# Side-chain swaps in a minibinder against a cupin domain

A surface that mixes charged groups with nonpolar patches poses a double problem: a binder must cover the hydrocarbon while compensating the polar groups it takes out of water. Here a 65-residue minibinder faces such a site on an (S)-ureidoglycine aminohydrolase cupin domain-containing protein.

Target sequence: MTTNAQSTPSFAVHIPDAELEAEPLDPAQIVSGAPVVTGKVLWESADGKQVRGIWQITPGVVTDTEANELFVVVSGRATIEVEGGAVIEVGPGDAAVLREGDRTTWTVHETLRKAYHISL

Starting binder: MTDEEFVEMFRAFRKMSREEQKRYAPEIYRRLREAGGGAAYASRLFRLFMRILERIAEEVRREAQ

Modelled complex:
Amino acid sequence: MTTNAQSTPSFAVHIPDAELEAEPLDPAQIVSGAPVVTGKVLWESADGKQVRGIWQITPGVVTDTEANELFVVVSGRATIEVEGGAVIEVGPGDAAVLREGDRTTWTVHETLRKAYHISL
Amino acid sequence: MTDEEFVEMFRAFRKMSREEQKRYAPEIYRRLREAGGGAAYASRLFRLFMRILERIAEEVRREAQ
């Protein structure tokens, strides 16, 4: 879809109540359980190199290769293991920074919903 | 391709000028779509990169009309 868009107006979202849509989770990412990923993009830069949104995952263990990201956890809990690096525990109110190229394993203990900013 | 090679390709692409990105994006997209299979291919970074490549390809098509 192409539009003659102006910049998106400022707005607010109540994250706990936001309606989220299904997002891809490749079966090869699933180590255990039946995690389900949902999300909603709130804003994306014109060149697509910056994305802000809401992301949610249900319990399970998944792997990923990360982009540069700041996120804040609104609800839920997870342990994030970074290959060759830190083990990060996150829960409500925590902010975390992931670095581009980090290979991670997420153990999701309770359905985790986060707000995020990704820069590419 | 390996995870490391994938990340290196993404970083190299990011450093290209917009004109270089337009020139190479169709070939990079094709190669990534056909390669499949590796751990990095099953990742959010991969999906975001593919989205950028698709946006550039669409831009190129519009400019050709």

All structures and binding outcomes are computational predictions, and none has been measured. Each candidate derives from the best design so far.

## D3E

D3E decreases predicted affinity and is dropped. In binder helix 1, Asp3 only grazes target Arg103, whereas the longer Glu3 forms a salt bridge with it and hydrogen-bonds to target Thr65. Binder Arg47 loses contact with target Pro24, which may offset these gains.

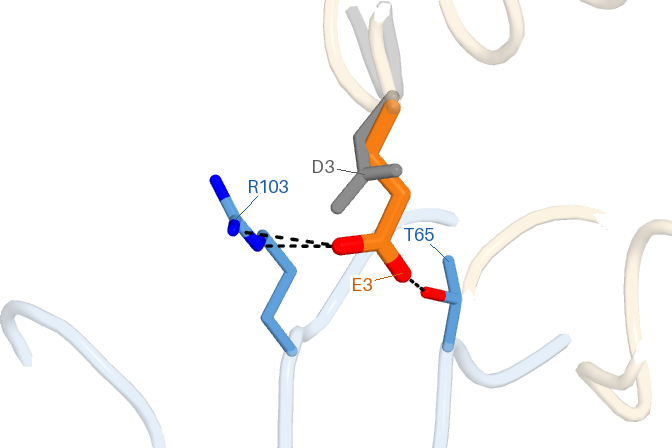
D3E beside target Thr65 and Arg103, with the old side chain gray, the new one orange and target residues blue. Throughout, dashed lines are the polar contacts of just the one model drawn; the text follows the consensus of the predictions, so the two can differ.

## V7L + R11V + R14M

With V7L + R11V + R14M, predicted affinity decreases sharply. Binder Val7 originally rests against target Gly101, while both arginines pair with target Glu100. The candidate cannot be placed reliably, plausibly because nonpolar side chains cannot compensate that carboxylate.

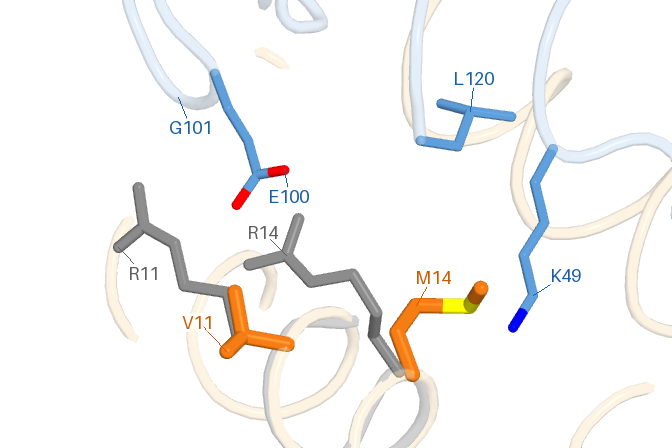
R14M and R11V overlaid on the earlier pose, near target Lys49, Glu100, Gly101 and Leu120.

## L45F

L45F is predicted to be harmless but offers no advantage, so leucine stays. In binder helix 3, Leu45 shares a backbone hydrogen bond with target Thr65 and touches Ala67. Phenylalanine preserves both and reaches target Glu66, Glu100 and Leu120, so broader contact need not help.

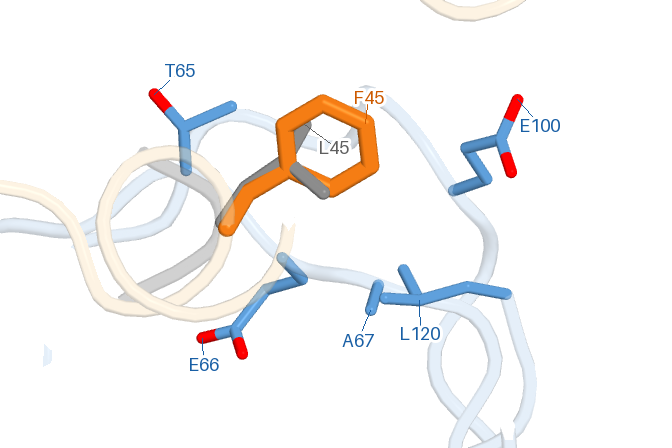
L45F among target Thr65, Glu66, Ala67, Glu100 and Leu120.

## L48E + I52L + R55L

L48E + I52L + R55L is expected to give a much weaker binder. Originally, binder Leu48 and Ile52 together cover target Ile118, Leu120 and Lys49, and binder Arg55 pairs with target Glu44. No dependable binding geometry emerges afterwards; burying a carboxylate and removing a salt bridge could both contribute.

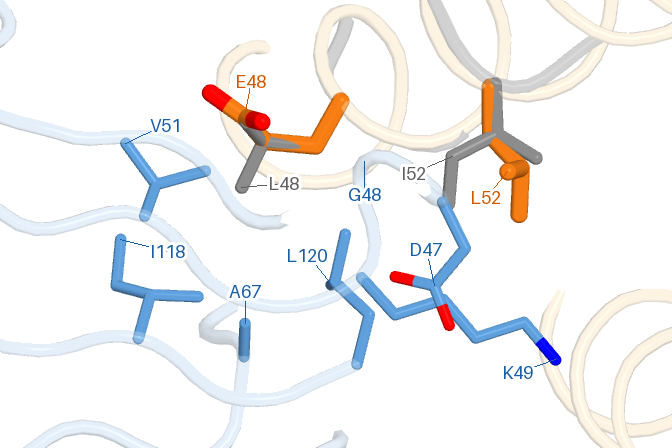
L48E and I52L overlaid on the earlier pose, near target Lys49, Ile118 and Leu120.

## R14K

R14K increases predicted affinity and is carried forward. Both arginine and lysine form a salt bridge from helix 1 to target Glu100. Lysine offers the same charge on a smaller group, but the contacts do not explain its advantage.

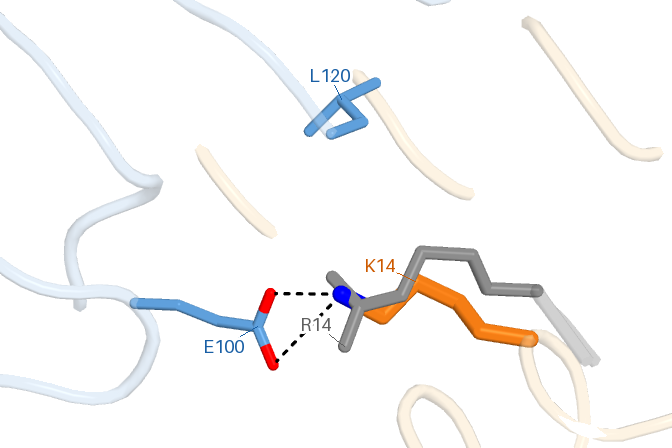
R14K beside target Glu100 and Leu120.

## D3E with Lys14 present

On this background, D3E leaves predicted affinity essentially unchanged and is not adopted. Binder Asp3 now already pairs with target Arg103, so glutamate's extra reach may be redundant.

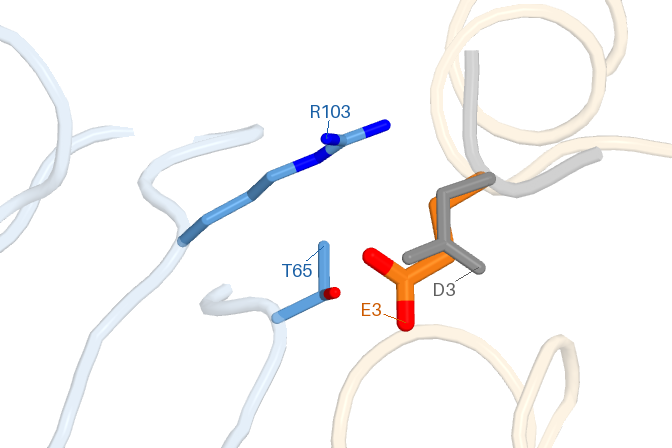
D3E beside target Thr65 and Arg103.

## A42L + R44G + L48Q

A42L + R44G + L48Q is predicted to be very harmful. Beforehand, binder loop residue Ala42 touches target Asp26, while binder Arg44 and Leu48 lie against target Tyr116, Ile118 and Leu120 between them. The new arrangement is uncertain, but leucine may crowd the loop, glycine may loosen helix 3, and glutamine may suit the nonpolar patch poorly.

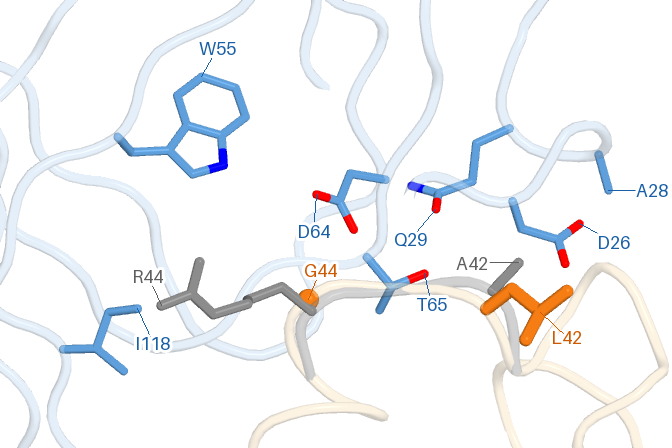
R44G and A42L overlaid on the earlier pose, near target Asp26, Gln29, Asp64 and Ile118.

## D3E + R44K

D3E + R44K is expected to give a stronger binder, and both swaps are kept. Binder Glu3 retains the pairing with target Arg103 and adds a hydrogen bond to Thr65. Binder Lys44 keeps the backbone bond to target Asp64 but trades Tyr116 and Ile118 contacts for salt bridges with Glu66 and Glu69. These acids may offset repulsion from nearby target Lys114. Since D3E alone is neutral on this background, R44K probably supplies the gain, alone or in cooperation.

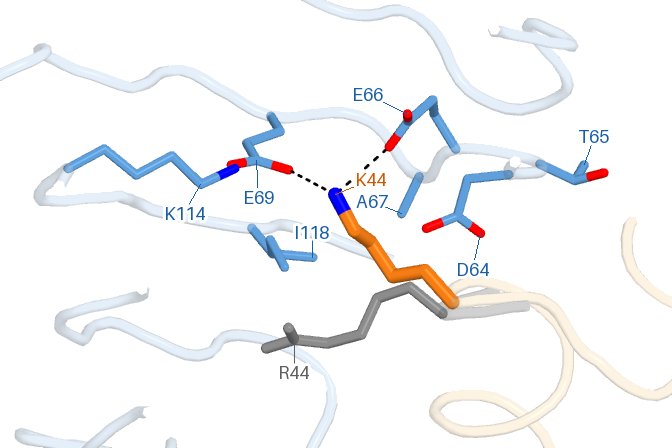
R44K among target Asp64, Glu66, Glu69, Lys114 and Ile118.

## E4L + A42K + S43M

Predicted affinity decreases greatly with E4L + A42K + S43M. Binder Glu4 has no persistent partner beforehand, while loop residues Ala42 and Ser43 meet target Asp26 and Thr65, respectively. Longer side chains may not fit there, although the complex is too uncertain to show this.

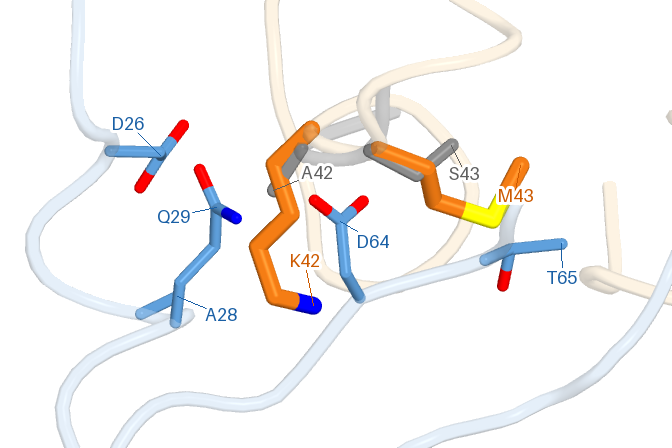
A42K and S43M overlaid on the earlier pose, near target Asp26, Gln29 and Thr65.

## F10V + A42G + I52V

F10V + A42G + I52V is predicted to be helpful and becomes the best design so far. Binder Val10 largely withdraws from target Glu100 and Leu120, as does binder Gly42 from target Asp26. Binder Val52 keeps isoleucine's contacts with target Gly48, Lys49 and Leu120.

Elsewhere, binder Ala39 reaches target Ala28 and binder Lys44 gains a backbone bond to target Thr65, although binder Glu3 loses its bond to that threonine and Arg11 its salt bridge. Smaller side chains may let the binder settle better, but no single swap can be credited.

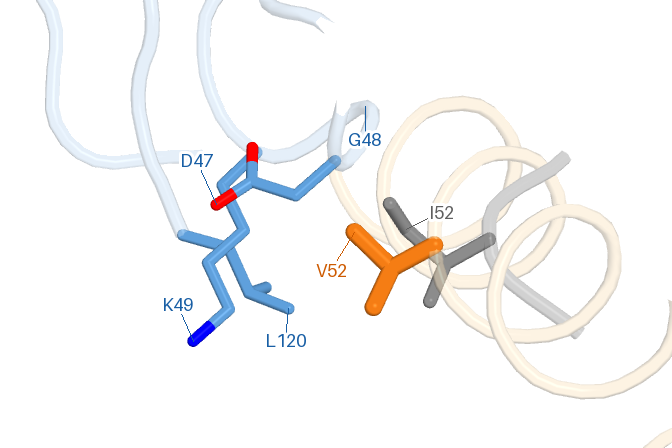
I52V beside target Asp47, Gly48, Lys49 and Leu120.

## R11Q + L45F + V52M

R11Q + L45F + V52M markedly decreases predicted affinity. Binder Gln11 still hydrogen-bonds to target Glu100 but lacks a complementary charge. Binder Phe45 spreads onto target Glu66 and Leu120, and Met52 keeps valine's partners. Binder Val7 leaves target Gly101, suggesting that added bulk shifts the fit, though L45F alone is tolerated on the starting design.

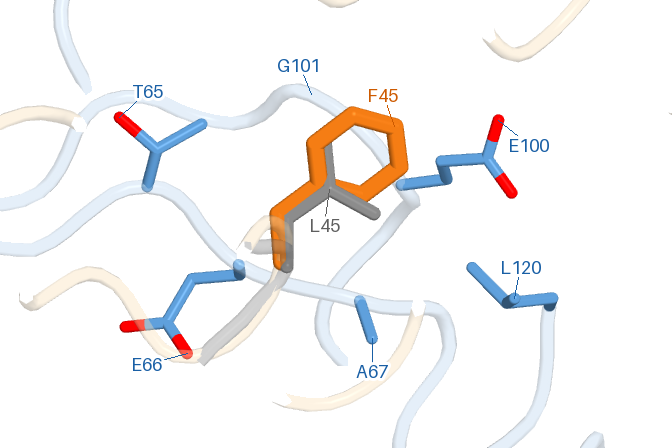
L45F among target Thr65, Glu66, Glu100 and Leu120.

## K14F + L45A + R55I

A far weaker binder is expected from K14F + L45A + R55I. Binder Phe14 and Ile55 still touch the target but forfeit the salt bridges to its Glu100 and Glu44. Binder Ala45 only skims the surface and loses the backbone bond to target Thr65. Weakening several attachments together probably accounts for the loss.

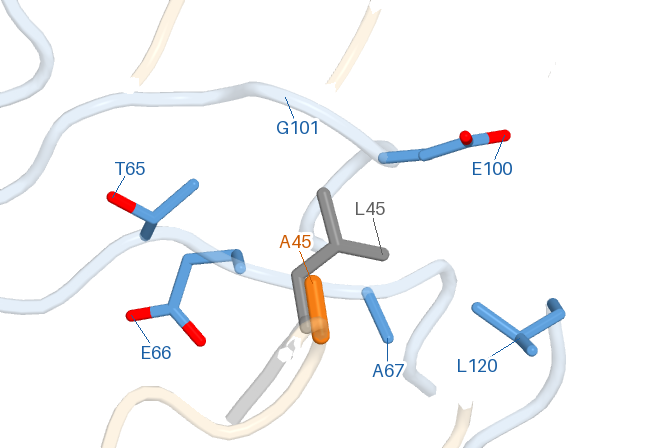
L45A among target Thr65, Ala67, Glu100 and Leu120.

## A40L

With A40L, predicted affinity increases, and the swap is retained. Neither residue at this binder loop position contacts the target consistently. Binder Arg11 regains its salt bridge with target Glu100, so the benefit may be indirect, perhaps through loop conformation.

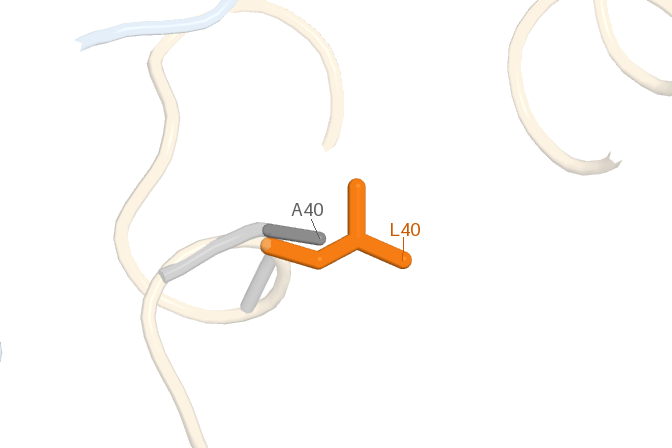
A40L, with no target residue close enough to draw.

## R47L + R51Q

R47L + R51Q has little effect on predicted affinity and is set aside. Binder Arg47 only brushes target Glu23 and Pro24, so leucine has little to lose. Binder Gln51 replaces a salt bridge to target Glu44 with a hydrogen bond to the target's Gly48 backbone, possibly an even exchange.

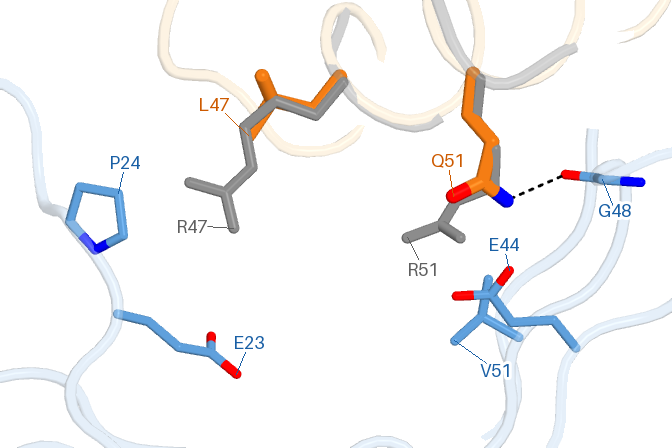
R51Q and R47L near target Glu23, Pro24, Glu44, Gly48 and Val51.

## V7L + Y41K + R55K

V7L + Y41K + R55K is predicted to be harmless, without displacing the best design so far. Binder Leu7 still meets target Gly101, and position 41 stays off the interface. Binder Lys55 loses arginine's bonds to the backbone of target Ser45 and Ala46 but keeps the Glu44 salt bridge, suggesting that charge matters more there. Binder Arg11 also loses its bonds to target Glu100, with no evident net cost.

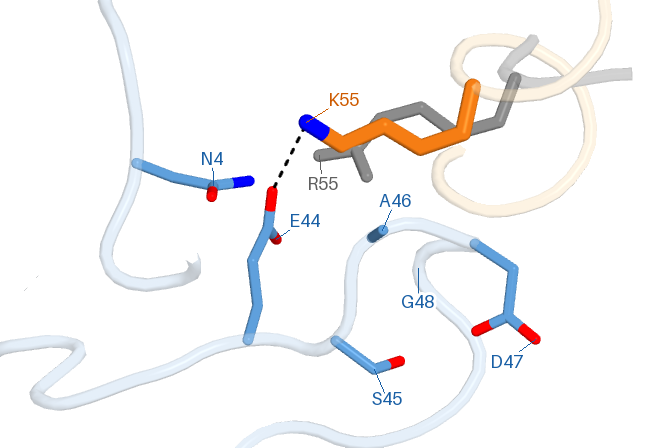
R55K beside target Glu44, Ser45, Ala46, Asp47 and Gly48.

## Y41K

Y41K alone leaves predicted affinity about level and is not kept. Neither tyrosine nor lysine at this binder loop position finds a lasting target partner, which probably explains the indifference.

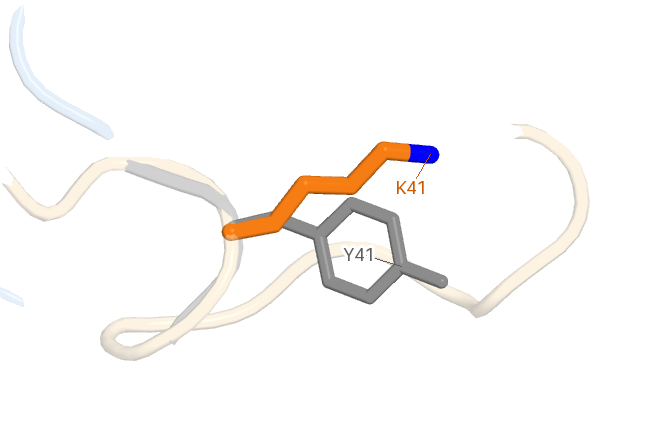
Y41K, with no target residue close enough to draw.

## What the target favors

The best design overall carries D3E + F10V + R14K + A40L + A42G + R44K + I52V. Its interface is confidently modelled, and it is expected to be a much stronger binder than the starting design.

Final binder: MTEEEFVEMVRAFKKMSREEQKRYAPEIYRRLREAGGGALYGSKLFRLFMRVLERIAEEVRREAQ

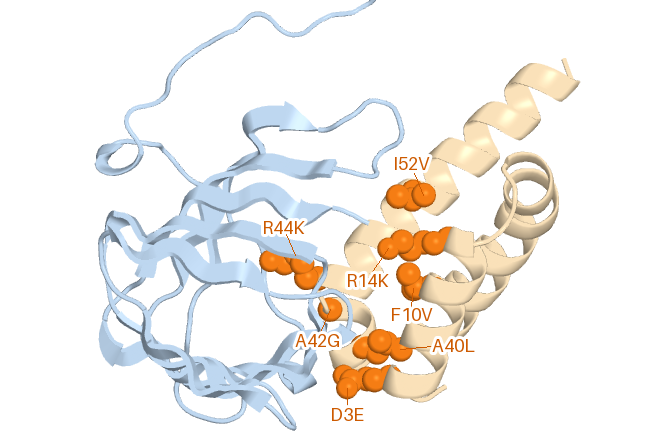
The final complex, with the target pale blue, the binder pale orange and side chains that differ from the start as orange spheres.

The predictions favor a nonpolar centre flanked by complementary charges. Binder Leu45, Leu48 and Val52 provide aliphatic cover for target Ala67, Ile118 and Leu120, while the backbone at binder positions 44 and 45 bonds to target Asp64 and Thr65. Positive side chains at binder positions 11 and 14 meet target Glu100, and those at 51 and 55 meet target Glu44, although the charge at 51 appears dispensable. Binder Glu3 and Glu4 pair with target Arg103.

Lysine is favored over arginine at binder position 14 and probably 44, as are leucine at 40 and, jointly, smaller residues at 10, 42 and 52. The changes to avoid are inferred only from combined swaps: stripping several positive charges, making position 48 polar, enlarging loop positions 42 and 43, and cutting 44 or 45 down to glycine or alanine, respectively.